Mutating an Antibody Against a Bacterial DUF3892 Protein

The target is a bacterial DUF3892 domain-containing protein: MEADYYIIAVHYKDSDDTTFIEKVKLYDASEKLRSVVVANIEDGQTVMTAVKGTDGKYYKGAVVNVVKIDGIKYIRTDKNSTKRDNLDKLPKY

The starting antibody Fv, numbered sequentially along each chain, is: VH: QVQLQQSGPGLVKPSGTLSLTCAVSGASVSERFYWSWVRQSPGRGLEWIGGIRRSGRTDYSPSLKSRVTMSVDQPKNQFSLHLTSVTAADTAVYYCARKKTLRYYWGQGTLVTVSS VL: DIQLTQSPSSLSVSVGDRVTITCRASQAIFDNLAWYQQKPGKAPKLLLYAADKLESGVPSRFSGSGSGTDFTLTISSLQPEDFATYYCQHSQQGLFFGGGTKVEIK

In silico complex, binder last:
Amino acid sequence: MEADYYIIAVHYKDSDDTTFIEKVKLYDASEKLRSVVVANIEDGQTVMTAVKGTDGKYYKGAVVNVVKIDGIKYIRTDKNSTKRDNLDKLPKY
Amino acid sequence: QVQLQQSGPGLVKPSGTLSLTCAVSGASVSERFYWSWVRQSPGRGLEWIGGIRRSGRTDYSPSLKSRVTMSVDQPKNQFSLHLTSVTAADTAVYYCARKKTLRYYWGQGTLVTVSS
Amino acid sequence: DIQLTQSPSSLSVSVGDRVTITCRASQAIFDNLAWYQQKPGKAPKLLLYAADKLESGVPSRFSGSGSGTDFTLTISSLQPEDFATYYCQHSQQGLFFGGGTKVEIK
């Protein structure tokens, strides 16, 4: 499965508050704000995670979806109803 | 089959505005595609100008951002490029393109010459 | 910004030759690399996407490989219609193109 881009890491504005991701790092080391990721998915782009294996190489992870819970949008790779962003436990940076 | 048909003037005066339109058939501009413009010149090769989504959200090349605008006309099933304050350096073949994930499909190209 | 460096910039080859063109990205890119063929006066035509996936209608003599920073386009047995310029392209934060490789008759 191909994606328009692959997310490899997440950044939180406050490391003690992980409800919302602030920005993401892509495979090519560029960054996108969370709001841009949401808008891209809603405009029809396919976004996936990529996960670093024990061999040091990246492998395709899961599709990133926008999930709306009680009026609030979250970016998630799972079907869990937890009120927070969650991207395959990607490393923080 | 999706087809992209370009139109617009091939000659623009310096300091003027370059305006091109890409008409889409076989698909709707409201579909989940990324609608782009790219130009090609002997000195610069292939150069991305920008892209627009069905929502109207745009991305512009940093080197051109101050001079470029793009738009979508859903009723006419078209998207357009405007580049202001043109110089001879903007002389190029301009292509519109449709992106499907990682794949770009190109229009026929329009040579635009900037000449006094 | 990602820079794509193609080599060689030109090739003089004969029909039937095996042709190899390389594209190097300035930063690691996953498999998000495409190859295009362009003939004079024509728009670029998609050959391969996602590094190694062949576009529908493209002959099987075209193949691609690579990941990370180093990518290769191979033409296993060059045909007369394959004399053209070839471009690699990456799109994640906009579009980035290689400088092209002109494949011409020896």

Every structure and outcome below comes from computation, and none has been measured.

The first mutant, heavy Arg57→Lys/Lys99→Arg, is predicted to be very harmful. Arg57, in CDR-H2, lies against a target helix, hydrogen bonding to Asn40 and the backbone of Ala39 and forming a salt bridge with Asp43. Lysine keeps the charge but holds none of these contacts, whereas Arg99 in CDR-H3 preserves the salt bridge to target Asp4. The likely loss is therefore the guanidinium group at 57, which can engage several partners at once.

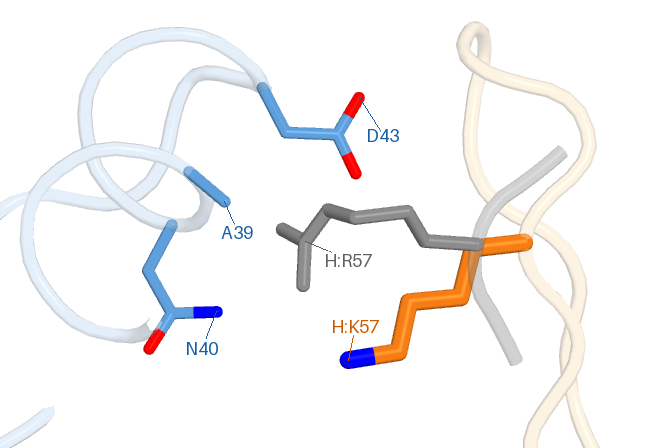
Heavy Arg57→Lys beside target Ala39, Asn40 and Asp43, with the old side chain gray, the new one orange and target residues blue. Dashes in these pictures mark polar contacts in a single prediction; a bond that most other predictions lack is treated as absent in the text.

Heavy Arg32→His with light Asp31→Tyr/Asn32→Lys is predicted to be harmful. His32 still touches target Gly44, and light Lys32 keeps the hydrogen bond to the target's Asp4 backbone. Tyr31 gains contact with target Tyr6 but gives up the salt bridge to Lys60, while heavy Arg57 loosens its hold on the helix. Replacing an acid and adding a base in CDR-L1 probably suits the neighborhood of Lys60 poorly.

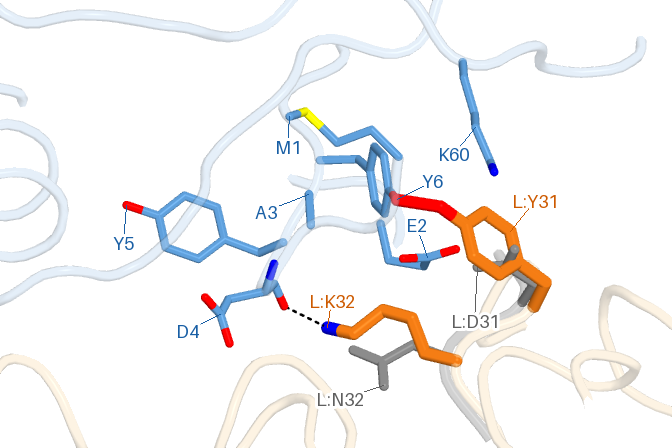
Light Asp31→Tyr/Asn32→Lys with target Asp4, Tyr6 and Lys60.

For light Ile29→Met/Phe30→Trp, the predicted effect is harmful. Phe30 of CDR-L1 nestles among target Tyr6, Tyr27, Tyr58, Tyr59 and Lys60, a natural setting for an aromatic ring. Tryptophan keeps these neighbors and adds Ala50, while position 29 only grazes the target with either side chain. The contacts do not explain the decline.

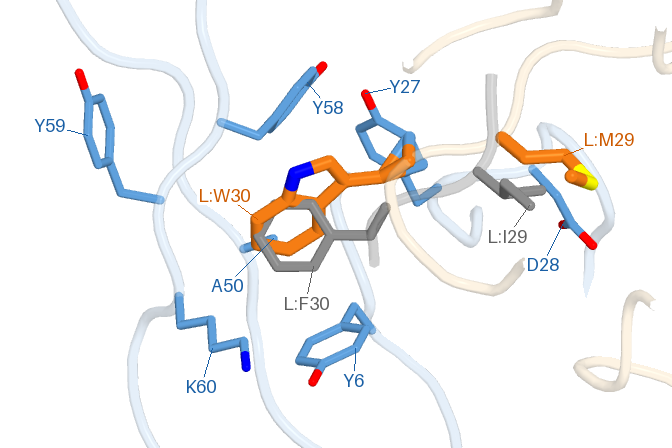
Light Ile29→Met/Phe30→Trp with target Tyr6, Tyr27, Tyr58, Tyr59 and Lys60.

Combining heavy Arg57→Phe with light Ala50→Tyr is predicted to be severely harmful. No reliable binding arrangement emerges, so the new contacts are unknown. Phenylalanine cannot supply the polar bonds that arginine makes to the target helix, and tyrosine adds bulk to CDR-L2 where alanine just brushes target Glu2. Either mutation could contribute.

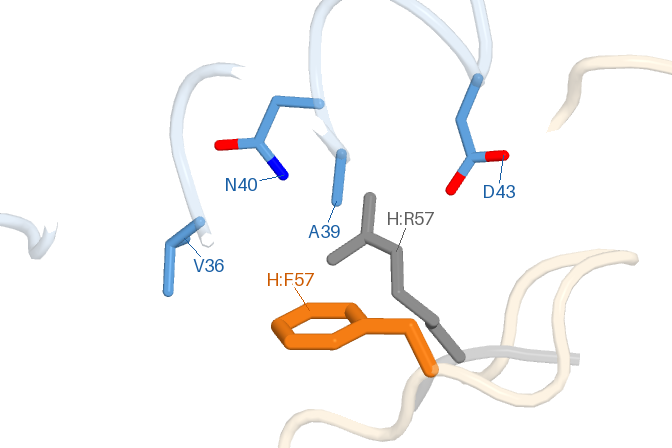
Heavy Arg57→Phe near target Ala39, Asn40 and Asp43.

Heavy Arg57→Ser with light Gln93→Phe is predicted to do great harm. Serine is short and scarcely reaches target Asp43, and heavy Arg54 loses its bond to the target's Glu42 backbone. In CDR-L3, Phe93 exchanges glutamine's hydrogen bond to target Lys32 for packing against Tyr5, Lys32, Asn40 and Gln45. The added packing apparently cannot replace the lost polar bonds.

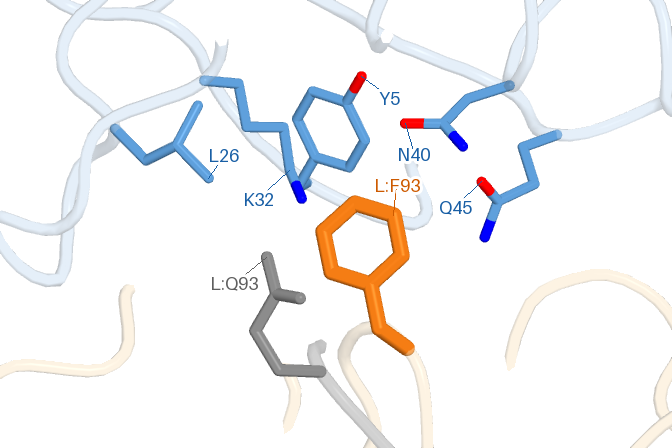
Light Gln93→Phe with target Tyr5, Lys32, Asn40 and Gln45, the old binder overlaid on the new pose.

The mutant heavy Leu102→Lys with light Lys53→Asn is predicted to be highly harmful. Both original residues rest against target Glu2, and Lys53 of CDR-L2 also pairs with its charge. Asparagine cannot form that salt bridge, and a new lysine in CDR-H3 need not be placed to take it over. The mutant's position on the target is too uncertain to test this explanation.

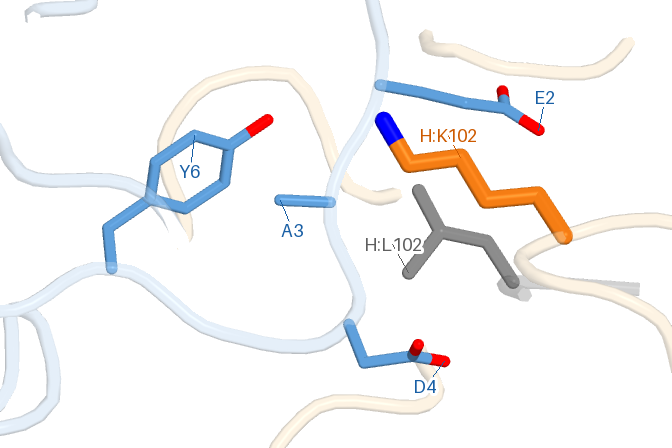
Heavy Leu102→Lys near target Glu2, Ala3 and Asp4.

With light Tyr49→Gln/Ala50→Tyr, the prediction is a harmful change. Framework residue Tyr49 lies against target Glu2. Glutamine loses that contact and Tyr50 picks it up, but heavy Thr101, heavy Leu102 and light Lys53 all stop packing against Glu2. Moving the ring by one position seems to disturb the surroundings of the target's N-terminus, despite new backbone hydrogen bonds elsewhere.

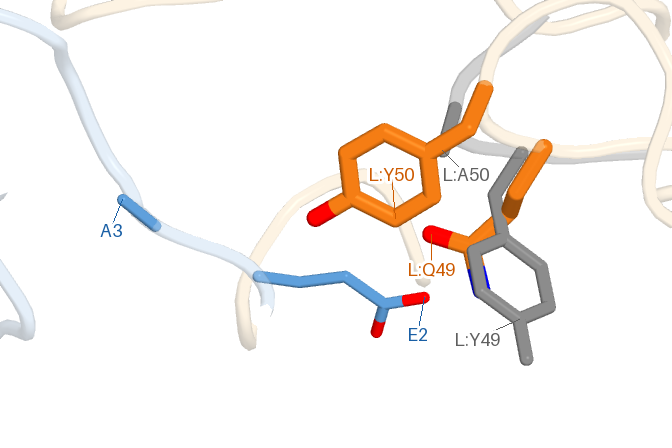
Light Tyr49→Gln/Ala50→Tyr beside target Glu2 and Ala3.

Heavy Arg32→Tyr/Lys99→Asn is predicted to be very harmful. Arg32 of CDR-H1 ordinarily touches target Gly44, and Lys99 forms the salt bridge to target Asp4. The mutant cannot be placed with confidence. Removing two positive charges that face an acidic surface is a plausible cause, though their effects cannot be separated.

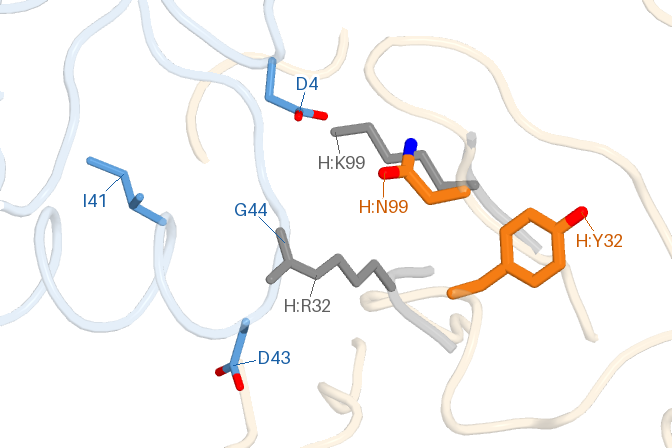
Heavy Arg32→Tyr/Lys99→Asn near target Asp4, Asp43 and Gly44, overlaid on the earlier design's pose.

Heavy Arg32→Lys/Arg53→Phe with light Gln92→Ser is predicted to be helpful, and it replaces the start as the best design so far. Lys32 stays positive and touches target Asp43 as well as Gly44. In CDR-H2, Arg53 lay against Asp43 without a salt bridge, and phenylalanine covers both Asp43 and Gln45. Ser92 in CDR-L3 gives up packing against target Tyr5, Leu26 and Asp28 but keeps the hydrogen bond to Asp28. Broader coverage at the helix end may outweigh this and the loss of heavy Arg54's backbone bond, but no single mutation can be credited.

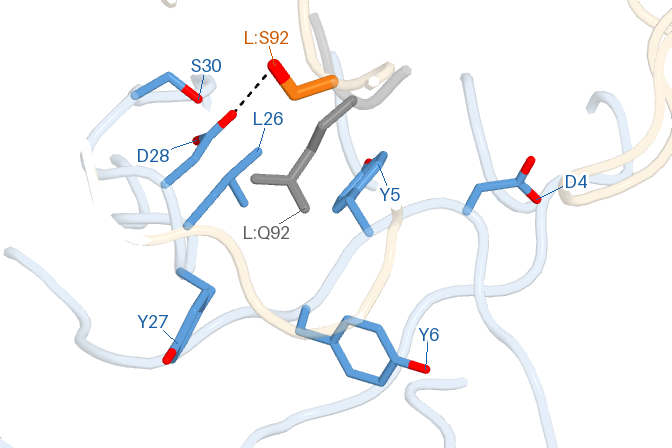
Light Gln92→Ser with target Tyr5, Leu26 and Asp28.

Made on this new background, heavy Phe53→Arg/Arg57→Ile is predicted to be strongly harmful. The restored Arg53 touches target Asp43 but not Gln45, and isoleucine abandons the bonds to Ala39, Asn40 and Asp43. An arginine nearby evidently does not substitute for one at 57. Lysine, phenylalanine, serine and isoleucine there have each accompanied a large decline, although always alongside another mutation.

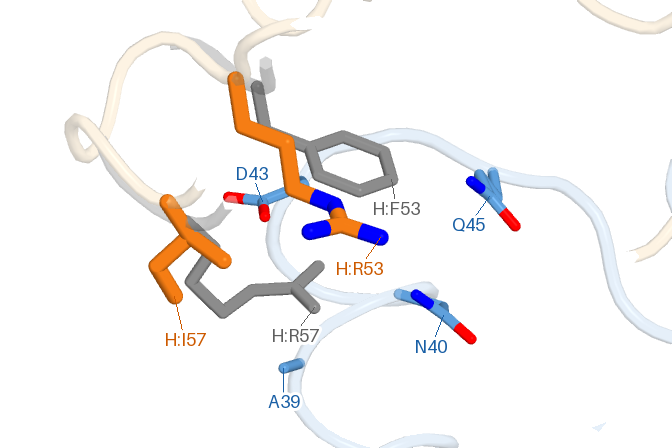
Heavy Phe53→Arg/Arg57→Ile with target Ala39, Asn40, Asp43 and Gln45.

A helpful effect is predicted for heavy Leu102→Gln with light Leu95→Val, and both mutations are kept. Glutamine preserves leucine's contact with target Glu2, and its amide adds a hydrogen bond to the Ala3 backbone. Light position 95 makes no lasting contact in either form. Elsewhere, heavy Arg103 gains a salt bridge to Glu2, heavy Arg54 recovers its bond to Glu42, and light Gln27 bonds to the target's Asp28 backbone. The gain may come from these polar contacts together.

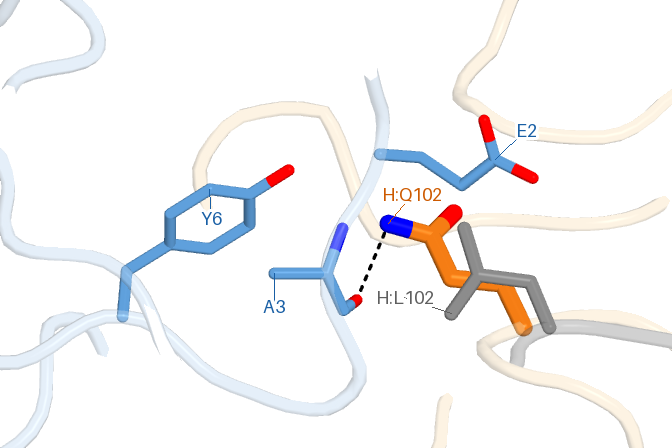
Heavy Leu102→Gln beside target Glu2, Ala3 and Tyr6.

Adding heavy Tyr104→Met and light Asn32→Glu is predicted to be helpful, so this mutant becomes the best design so far. Neither residue at heavy 104 engages the target steadily. Asn32 bonded to the target's Asp4 backbone, whereas the longer Glu32 forms a salt bridge with Lys60 and hydrogen bonds to Tyr6 and the Ala3 backbone. Heavy Lys100 also gains a bond to the target's Gly44 backbone. These gains appear to outweigh the like charge of nearby target Glu2 and the lost bonds from heavy Arg57 to Asn40 and Gln102 to Ala3.

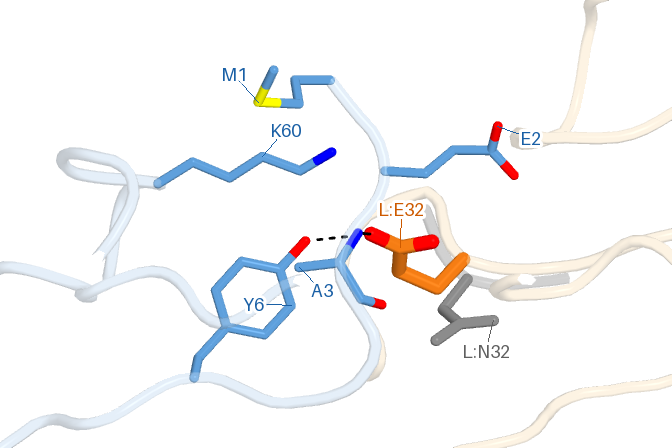
Light Asn32→Glu with target Glu2, Ala3, Tyr6 and Lys60, the old binder overlaid on the new pose.

Heavy Arg54→Ser with light Ser91→Thr is predicted to be harmful. Serine cannot match arginine's reach from CDR-H2 to the target's Glu42 backbone, although heavy Lys32 takes up a bond there. Thr91 in CDR-L3, like the serine before it, only skims target Asp4. However, heavy Lys99 loses its salt bridge to Asp4 and light Glu32 its bond to Ala3, so the cost may lie partly away from the mutated residues.

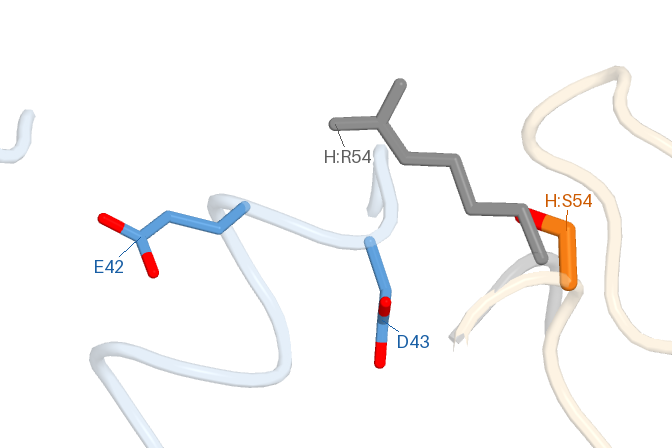
Heavy Arg54→Ser beside target Glu42 and Asp43.

The triple mutant heavy Ser55→Arg with light Tyr49→Phe/Ser91→Lys is predicted to be harmful. Arg55 in CDR-H2 replaces a hydrogen bond to target Asp43 with salt bridges to Glu42 and Asp43, and Phe49 still meets Glu2. Lys91 approaches target Asp4 without pairing with it, while the Lys99 salt bridge and the Glu32 bond to Ala3 disappear again. Both substitutions at light 91 coincide with these losses, suggesting that there is little room beyond serine.

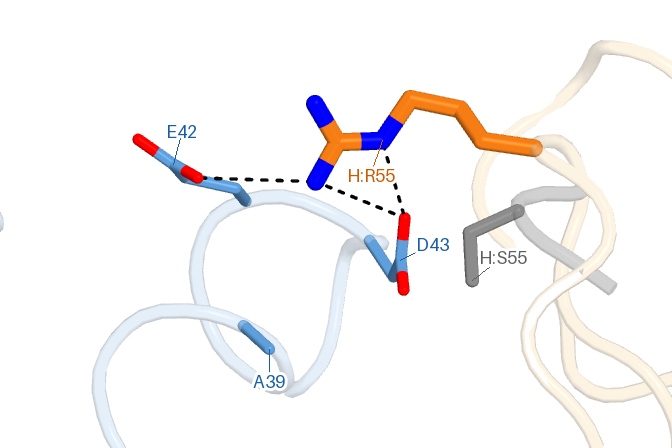
Heavy Ser55→Arg with target Ala39, Glu42 and Asp43.

For heavy Phe53→Trp/Arg54→Phe with light Tyr49→Phe, the predicted result is harmful. Tryptophan covers the same target residues as phenylalanine, Asp43 and Gln45. Phe54 has no side-chain donor for the target's Glu42 backbone, and heavy Lys32 again takes that role. Heavy Arg57 shifts from target Ala39 toward Gln45, and light Phe49 makes only glancing contact with Glu2. The extra aromatic bulk may unsettle the fit of CDR-H2 along the helix.

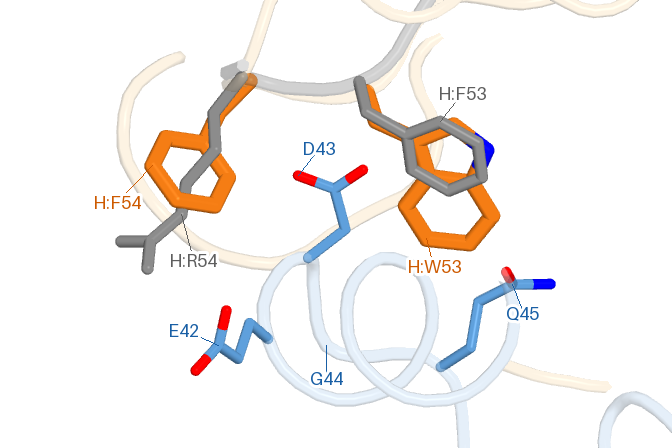
Heavy Phe53→Trp/Arg54→Phe with target Glu42, Asp43 and Gln45.

Heavy Phe53→Val with light Glu32→Leu is predicted to be harmful. The smaller valine keeps contact with target Asp43 but loses Gln45. Leucine still rests against target Tyr6, yet cannot form glutamate's hydrogen bonds or its salt bridge to Lys60. Light Asp31 picks up a bond to Tyr6, but heavy Arg54 and light Gln93 lose theirs to target Glu42 and Lys32. Relieving the repulsion from target Glu2 apparently does not repay these losses.

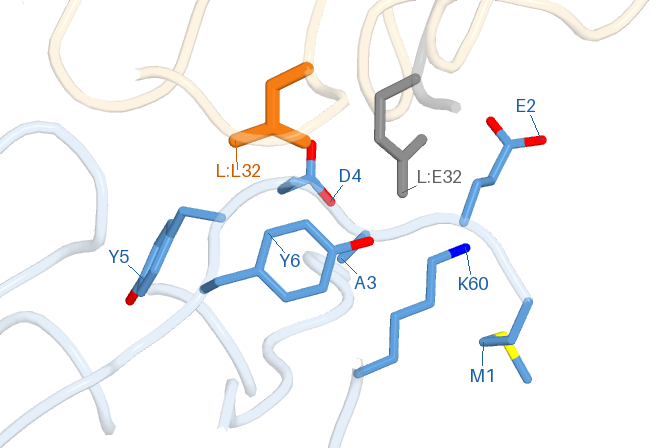
Light Glu32→Leu with target Glu2, Ala3, Tyr6 and Lys60.

The best design overall carries heavy Arg32→Lys/Arg53→Phe/Leu102→Gln/Tyr104→Met and light Asn32→Glu/Gln92→Ser/Leu95→Val. It is predicted to be far better than the start, with a confidently modelled interface.

Its sequence is: VH: QVQLQQSGPGLVKPSGTLSLTCAVSGASVSEKFYWSWVRQSPGRGLEWIGGIFRSGRTDYSPSLKSRVTMSVDQPKNQFSLHLTSVTAADTAVYYCARKKTQRMYWGQGTLVTVSS VL: DIQLTQSPSSLSVSVGDRVTITCRASQAIFDELAWYQQKPGKAPKLLLYAADKLESGVPSRFSGSGSGTDFTLTISSLQPEDFATYYCQHSSQGVFFGGGTKVEIK

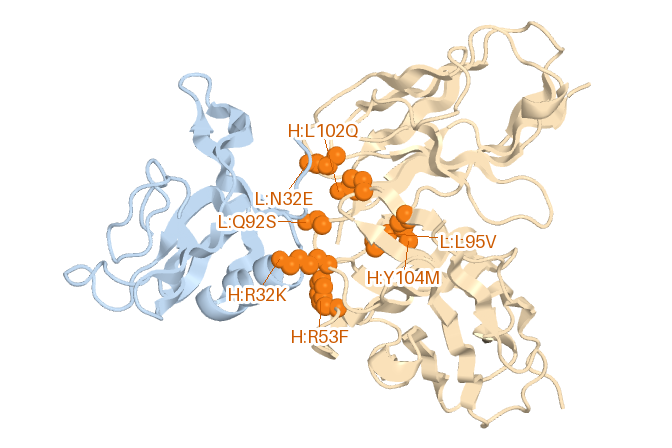
The final complex, with the target pale blue, the binder pale orange and side chains that differ from the start as orange spheres.

Because the mutations come in groups, preferences at single positions remain inferences. Along the target helix and the following loop, from Ala39 to Gln45, the predictions favor arginine at heavy 57 most clearly, with arginine at 54, serine at 55, phenylalanine at 53 and lysine at 32. At the acidic N-terminus, they favor positive partners, heavy Lys99 for Asp4 and heavy Arg103 for Glu2, supported by heavy Gln102 and light Tyr49.

The target's tyrosine cluster is best served in these models by light Phe30, and its Lys60 by the acids at light 31 and 32. Light Gln93 supplies hydrogen bonds to target Asp28, Ser30 and Lys32. The predictions argue against replacing heavy Arg57 even with lysine, enlarging light Phe30, heavy Phe53 or light Ser91, and trading well-placed polar bonds for hydrophobic bulk.